The target is a thioesterase domain-containing protein from Variovorax.

Target sequence: MVMTSDPLMQRFPSSATARLFGQRIIEFDTAKGWVRMSFVATDAFLNPAGSVQGGILGAMLDDTMGPALWLMNGAGSFSATIDLNVSLLAAASPGVLYGEGRVVQLGKTISFLEAHLSDAQGRMLARSTASARMIQPR

Starting minibinder sequence: SRIEELKREIERLERELRKIDRAMDEVYSMVIVAERRRREIEESGSSSEEKKKIREIMDVLNKLAVLLFLLEREVEEELSRVREELREAEREAS

Predicted starting complex, target first:
Amino acid sequence: MVMTSDPLMQRFPSSATARLFGQRIIEFDTAKGWVRMSFVATDAFLNPAGSVQGGILGAMLDDTMGPALWLMNGAGSFSATIDLNVSLLAAASPGVLYGEGRVVQLGKTISFLEAHLSDAQGRMLARSTASARMIQPR
Amino acid sequence: SRIEELKREIERLERELRKIDRAMDEVYSMVIVAERRRREIEESGSSSEEKKKIREIMDVLNKLAVLLFLLEREVEEELSRVREELREAEREAS
């Protein structure tokens, strides 16, 4: 895998939530504003029914879309999520979860994004859309 | 010296993290190939035996990824502790 050794990915800022979720970019296309990532859902994330809590899936979706936007916007600027709309489609078990996200429209002030989250067998667990305010780099 | 011992331990732990990282890259490279194969099988109207085989492969790959993640976390935690000890030792030596 070249993703973690890729010089561009070494510039991607790490966060406490990224470490908590085991966030890892496994494929990307900067020109398309597209990423594919993995997360590890642990037993710590379970609801009383034994499934990964839906809000955790929402956070993983947000963490999928942010890198897509960061890559497309010159790999040096951040954004702030304005809204995040999540549809929870199926129960998720602990294990590796896969996020796929892309920039739908890159704007000067506001950008629009979408993502989905799948399990190891390819079953779609959740989908989302988002808008984000662009923050100018320093 | 204690400072030199701590620095050597940090280097050792960093080497372990790089090994884990390379192993993770290999596992996810195999996941990408296996997922492509799964899509091909689903599009071709696959037999139940082919579907079972790819599911088993994916199960193994994902279990490996989880184990590597947990190992990486343990090494990162130890590295954090040793780095804090080094900072303390350096403060005491100043």

All structures and binding outcomes here are computational predictions of each variant's interface, not measurements.

The first step is N62V, in the binder's second helix, where the asparagine lies against target V96 and A120 and hydrogen-bonds to Y98. The calculation strongly disfavors the substitution. The model cannot place the variant on the target with confidence, so no new contacts can be read. Valine lacks a polar group and branches close to the backbone, and either feature may suit this site poorly. The starting design remains the baseline.

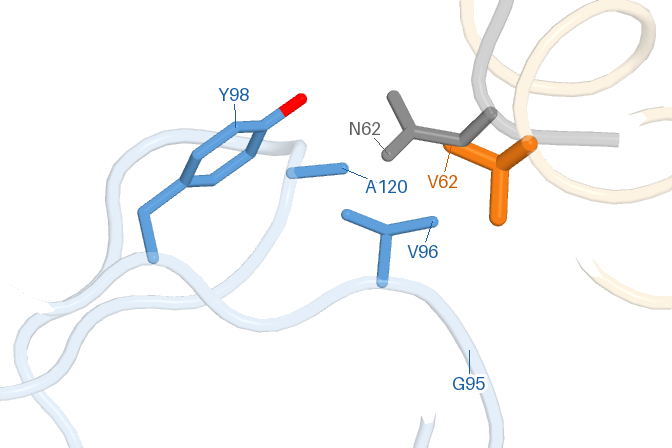
N62V near target G95, V96, Y98 and A120, with the old side chain in gray, the new one in orange and target residues in blue. Only one of the repeated predictions is pictured each time, with dashes for its possible hydrogen bonds; the discussion ignores those that don't recur across predictions.

Y28L/F69N replaces an aromatic residue in each helix. Binder Y28 spreads across target R24, I26, S38, V96 and Y98, all in strands, and hydrogen-bonds to S38, while binder F69 rests on target G22 and V40. By the model, the variant is far less likely to bind. Again no reliable arrangement emerges. Smaller side chains probably cover this surface less well, although the pair does not show which loss matters more.

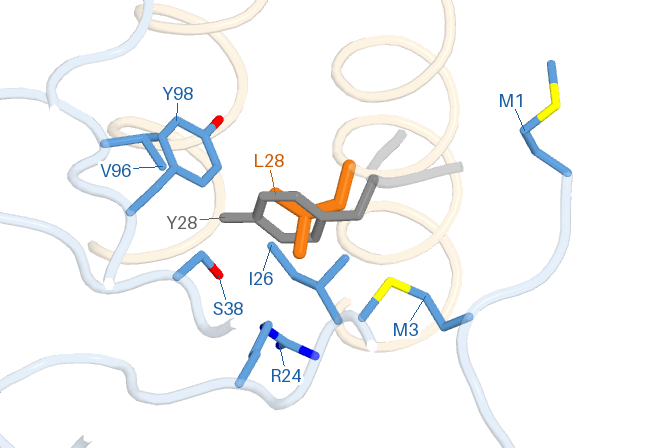
Y28L among target R24, I26, S38, V96 and Y98.

The next step, F69H/E76W, changes the same phenylalanine along with a second-helix glutamate that has no consistent partner. The modelled interface improves. Binder H69 keeps the contacts with target G22 and V40, and W76 reaches R19 in a target helix. Elsewhere, binder D25 gains a hydrogen bond to the backbone of target T4, and binder R55 leaves target Q121. A tryptophan ring can lie against the long side chain of arginine, plausibly extending the interface, but neither substitution is tested alone. Both enter the baseline.

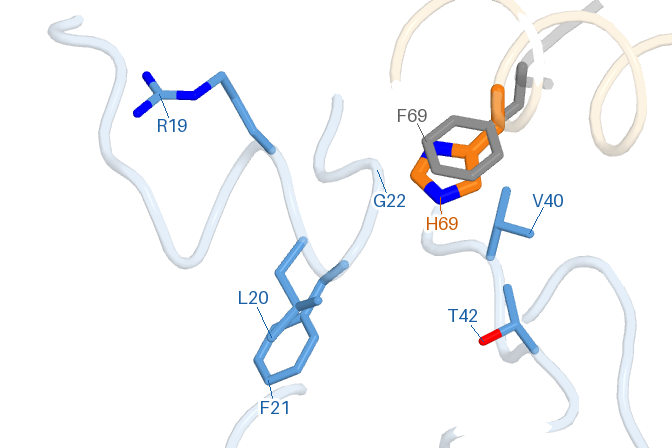
F69H with target R19, L20, F21, G22, V40 and T42.

D21Y alters a first-helix aspartate that touches target T4 and holds target R24 through a salt bridge and a hydrogen bond involving the backbone. The modelled interaction gets much weaker. Tyrosine retains only the hydrogen bond, and binder Y28 loses touch with target V96. A bulky, neutral ring is probably a poor replacement for a compact negative charge beside arginine, and the aspartate stays.

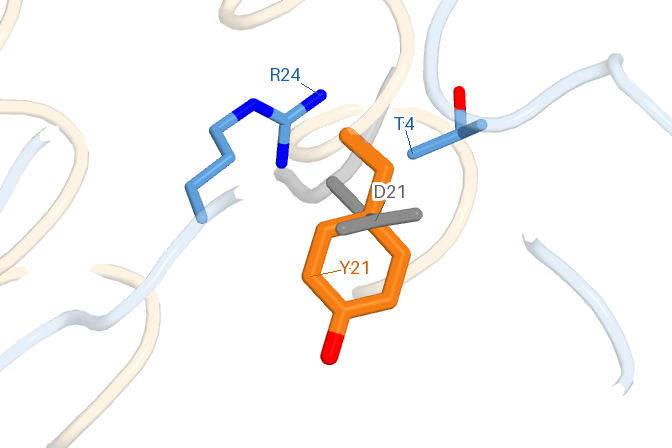
D21Y beside target T4 and R24.

M24F/R38K changes two first-helix residues, a methionine lying against target R24 and an arginine that grazes target A120. Predicted binding is essentially unchanged. Binder F24 still leans on R24, and K38 brushes target Q121. Binder E72 gains a salt bridge to R24, while D25 loses its own, D21 loses its hydrogen bond there, and I32 leaves target I26. The gains and losses may offset each other, and neither substitution is kept.

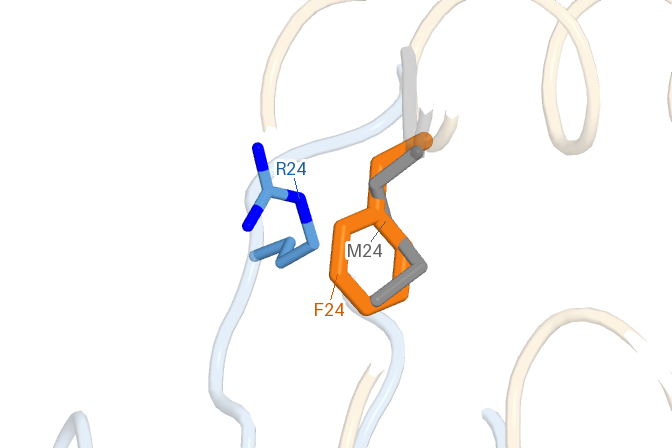
M24F next to target R24.

D21E/A65L lengthens the binder's acid beside target T4 and R24 and enlarges a second-helix alanine that only skims target V40 and V96. The result is a poorer predicted binder. E21 touches T4 but makes neither polar link to R24, so keeping the charge does not guarantee keeping the salt bridge. L65 meets V96, while binder Y28 loses target V96 and Y98, and I32 loses target I26. Binder R38 gains a hydrogen bond to the backbone of target A120. Either substitution could be responsible for the decline, and both are dropped.

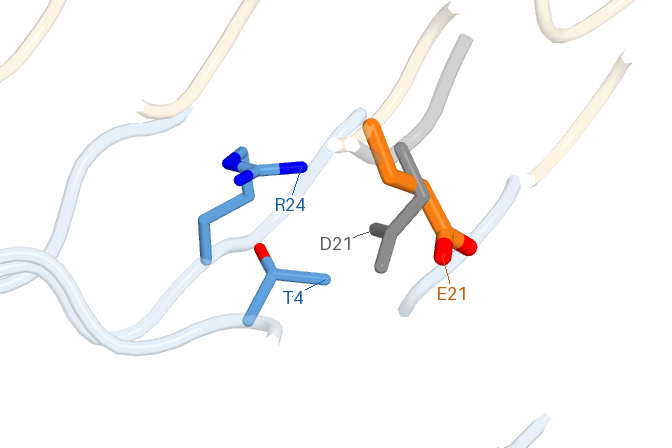
D21E alongside target T4 and R24.

R22S shortens a first-helix arginine that has only a glancing contact with target T4. The calculation shows no real preference. Serine finds no lasting partner, which suggests that this peripheral contact contributes little. The baseline keeps its arginine.

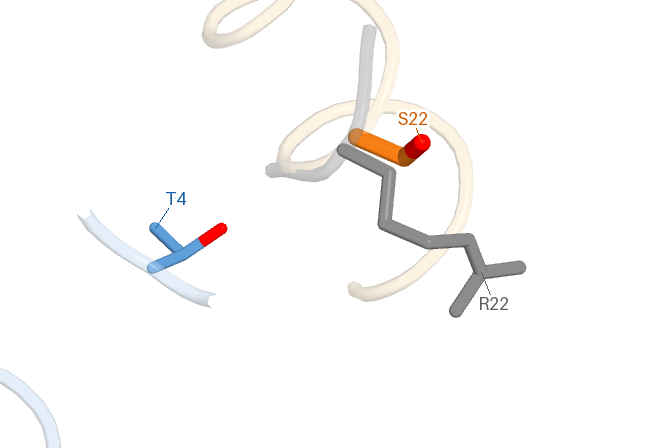
R22S near target T4.

Y28F removes the hydroxyl through which the binder's tyrosine hydrogen-bonds to target S38. The modelled interaction holds about steady. Phenylalanine gives up that bond but still covers target R24, I26, S38, V96 and Y98. The broad ring therefore seems to matter more than its polar tip. Tyrosine is retained.

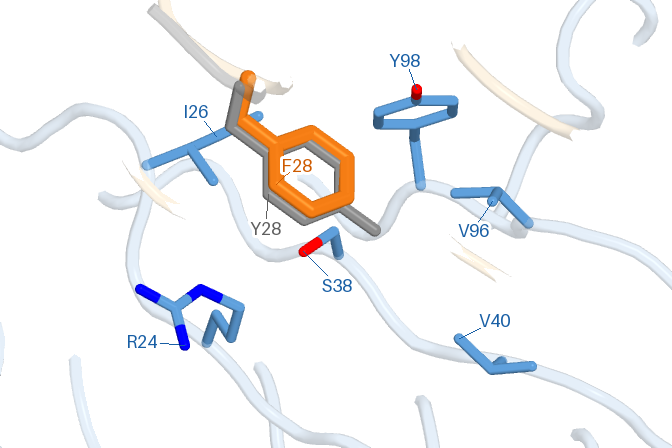
Y28F with target R24, I26, S38, V40, V96 and Y98.

I32K puts a positive charge in the first helix, where isoleucine contacts target I26 and E27. By the model, the variant is about as likely to bind as the baseline. Lysine still lies along E27 and hydrogen-bonds to the backbone of I26. Binder R38 engages target A120 and Q121, while D21 and D25 lose some contacts with target V2 and T4. Lysine's flexible hydrocarbon stem may stand in for isoleucine, but the substitution is not carried forward.

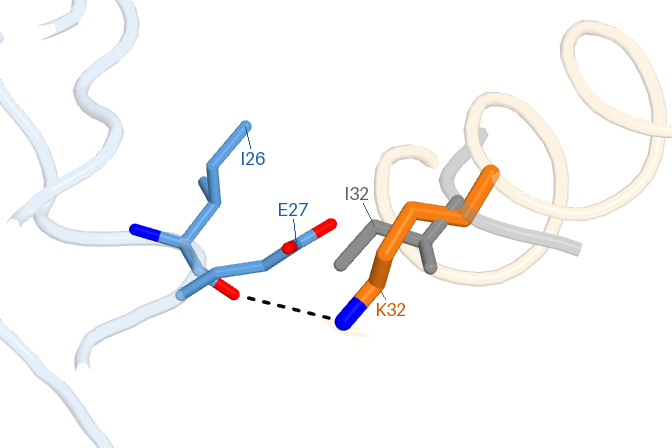
I32K beside target I26 and E27.

A65L now appears alone, replacing the binder alanine that sits just within reach of target V40 and V96. The modelled interface deteriorates. As before, leucine settles on V96 while binder Y28 loses V96 and Y98, and this time binder D21 loses its hydrogen bond to target R24. The larger side chain probably crowds the aromatic ring's site, so alanine stays. This effect could also account for the earlier D21E/A65L result, leaving the cost of D21E uncertain.

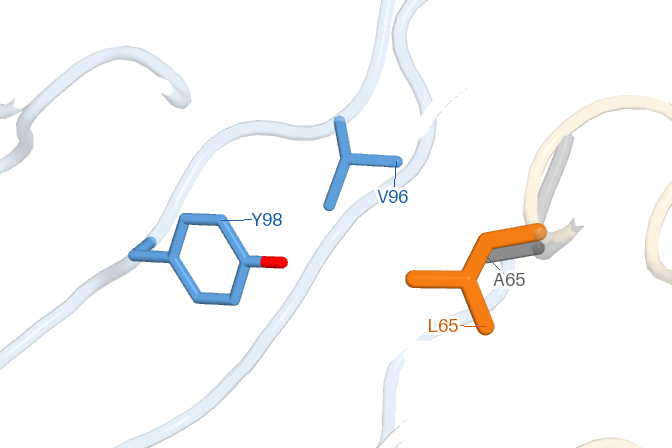
A65L near target V96 and Y98.

S29R lengthens a first-helix serine that lightly touches M1 and V2 at the start of the target chain. It makes little difference to the prediction. Arginine lies against V2, while binder D21 loses contact with target T4. One peripheral contact seems to be traded for another, and the baseline stands.

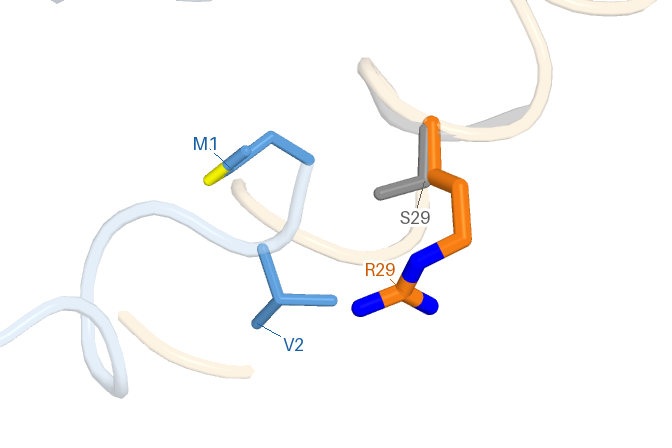
S29R next to target M1 and V2.

E35M replaces a first-helix glutamate that forms a salt bridge with target R36 but also sits near the negative charge of target E27. The substitution is favored by the calculation. Methionine lies against R36 and Y98, and binder R38 now contacts target Q121 and hydrogen-bonds to the backbones of A120 and Q121. Removing the repulsion and adding nonpolar contact probably outweigh the lost salt bridge, whose value depends on the charges around it. E35M joins F69H/E76W in the baseline.

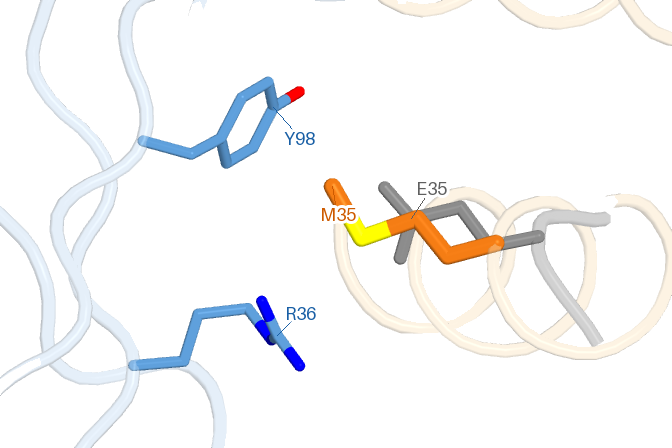
E35M with target R36 and Y98.

K19A/N62V combines a change to a first-helix lysine that has no regular target contact with a change to the binder asparagine resting on target V96 and A120. This variant is a far poorer predicted binder. Its position on the target is too uncertain to interpret. The earlier result points toward N62V, though a contribution from K19A cannot be excluded, and neither is adopted.

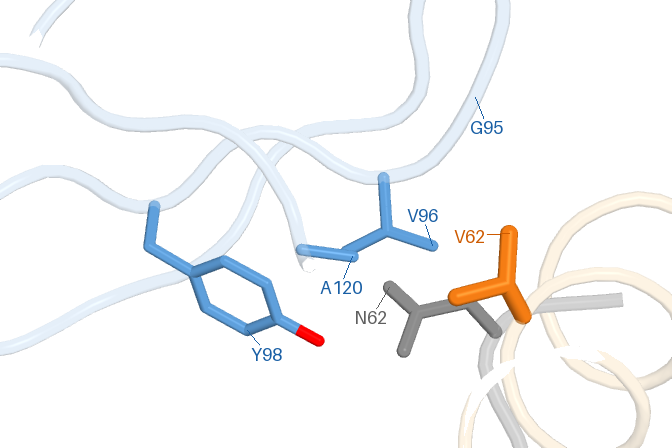
N62V with target G95, V96, Y98 and A120.

D21I/R38I makes two charged binder positions nonpolar. The aspartate touches target T4 and pairs with R24, while the arginine hydrogen-bonds to the target loop at A120 and Q121. The modelled interaction gets weaker. I21 keeps only the T4 contact and I38 has no steady partner, although binder R55 picks up a hydrogen bond to the Q121 backbone. Isoleucine can supply neither side chain's polar interactions, so both losses may contribute. The baseline is unchanged.

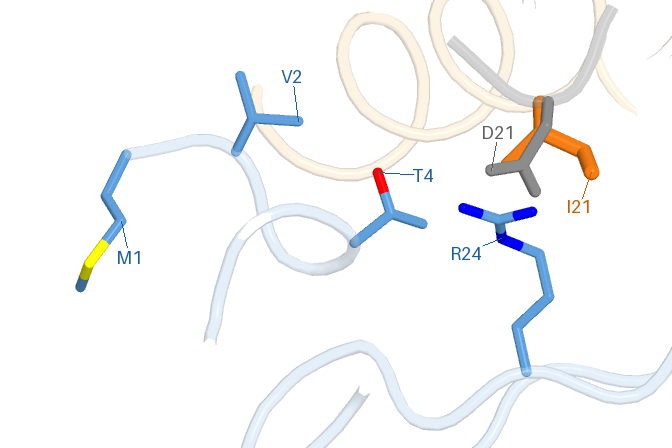
D21I near target M1, V2, T4 and R24.

N62V returns as a single substitution, with the binder's asparagine again starting against target V96 and A120. By the model, binding becomes much less likely. Once more there is no trustworthy placement. Asparagine has no steady hydrogen bond to target Y98 in this baseline, so loss of that bond cannot be the whole explanation. Valine's branched shape may fit poorly here, but the contacts do not settle the cause. N62 stays.

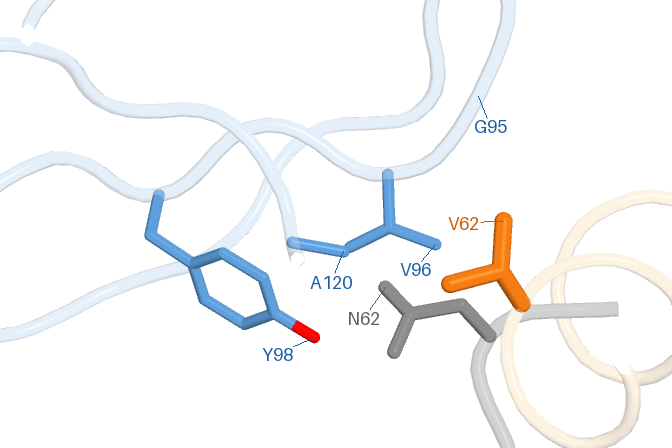
N62V shown against target G95, V96, Y98 and A120.

I32E/E50A places an acid where the binder's isoleucine meets target I26 and E27, and trims a second-helix glutamate that lacks a steady partner. The modelled interface deteriorates sharply. Neither new residue holds a target contact, binder Y28 loses target I26 and Y98, and binder D25 loses its hydrogen bond to the backbone of target T4. Repulsion from E27 would fit the earlier tolerance of lysine at position 32, although E50A is not tested separately. Both are discarded.

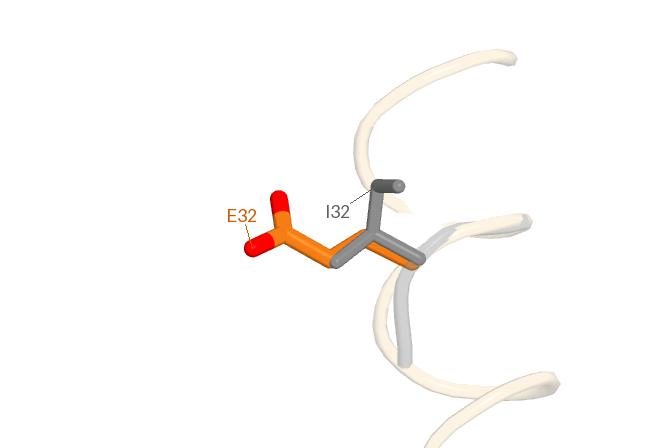
I32E, with the earlier binder superimposed on the new pose and no target residue near enough to draw.

M24E/M35R gives charges to two binder methionines, the first lying on target R24 and the second on target R36 and Y98. The calculation disfavors the pair by a wide margin. E24 forms a salt bridge with R24, but R35 faces the like charge of R36 and loses methionine's packing. Binder R73 reaches target L20, while Y28 leaves target Y98, and D25 and R38 lose hydrogen bonds to the backbones of target T4 and Q121, respectively. Repulsion at position 35 is a plausible cause, though M24E may share responsibility. Both methionines remain.

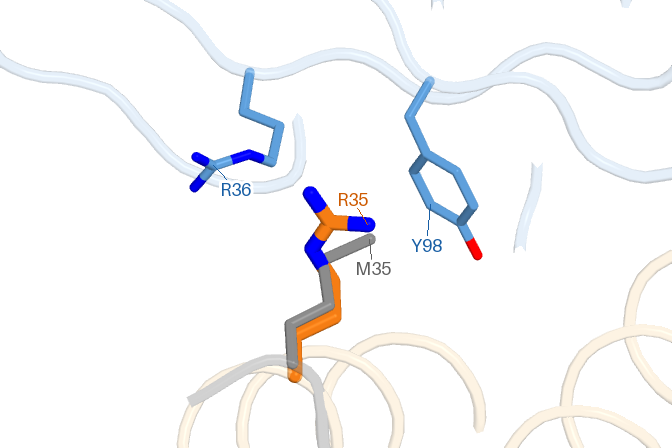
M35R beside target R36 and Y98.

I32F/R55Y introduces rings in place of the binder isoleucine on target I26 and E27 and the second-helix arginine on target Q121. The modelled interaction gets far weaker. F32 keeps the old contacts and adds target M1 and M3, and Y55 still touches Q121. However, binder Y28 loses target V96 and Y98, and D25 loses its hydrogen bond to the backbone of target T4. Added bulk may shift the binder away from its central contacts, but the effect cannot be assigned to one ring. Neither is kept.

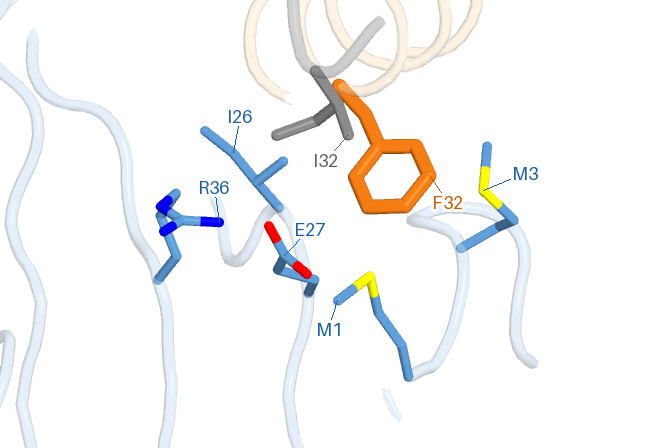
I32F among target M1, M3, I26, E27 and R36.

The best design overall carries E35M/F69H/E76W. It is a far better predicted binder than the starting design, and the model is confident in its interface.

Final minibinder sequence: SRIEELKREIERLERELRKIDRAMDEVYSMVIVAMRRRREIEESGSSSEEKKKIREIMDVLNKLAVLLHLLEREVWEELSRVREELREAEREAS

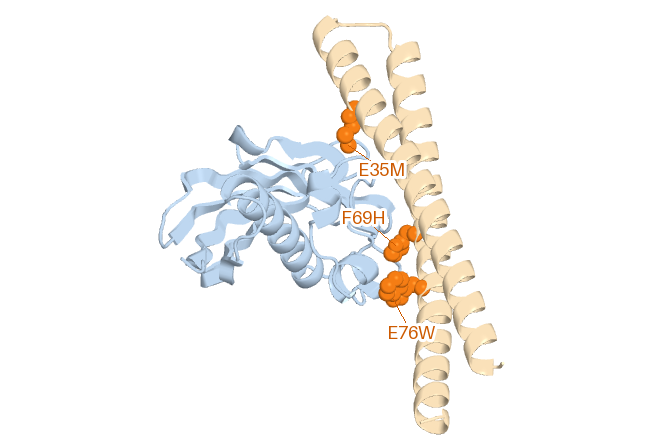
The final complex, with the target in pale blue, the binder in pale orange and side chains that differ from the start as orange spheres.

For this target, the predictions favor a binder with an aromatic ring at position 28, either tyrosine or phenylalanine, lying across the strands that carry target I26, V96 and Y98. Binder V31 and V66 add nonpolar contacts with target Y98 and V40, respectively. Asparagine is preferred to valine at 62, and a small alanine at 65 appears to leave the ring the room it needs. Target R24 is met by aspartates at 21 and 25, with methionine at 24 alongside. Near target E27 and R36, the model favors uncharged methionine at 35 and accepts isoleucine or lysine at 32. Arginine at 38 reaches the target's A120 and Q121 loop, and histidine at 69 and tryptophan at 76 are favored as a pair near target G22, V40 and R19.

The predictions argue against valine at 62, tyrosine at 21 and leucine at 65. With less certainty, because the evidence comes from paired substitutions, they also discourage an acid or a large ring at 32 and a positive charge at 35. Extra contacts at the edge bring no predicted benefit in the variants that also pull binder Y28 away from target V96 or Y98.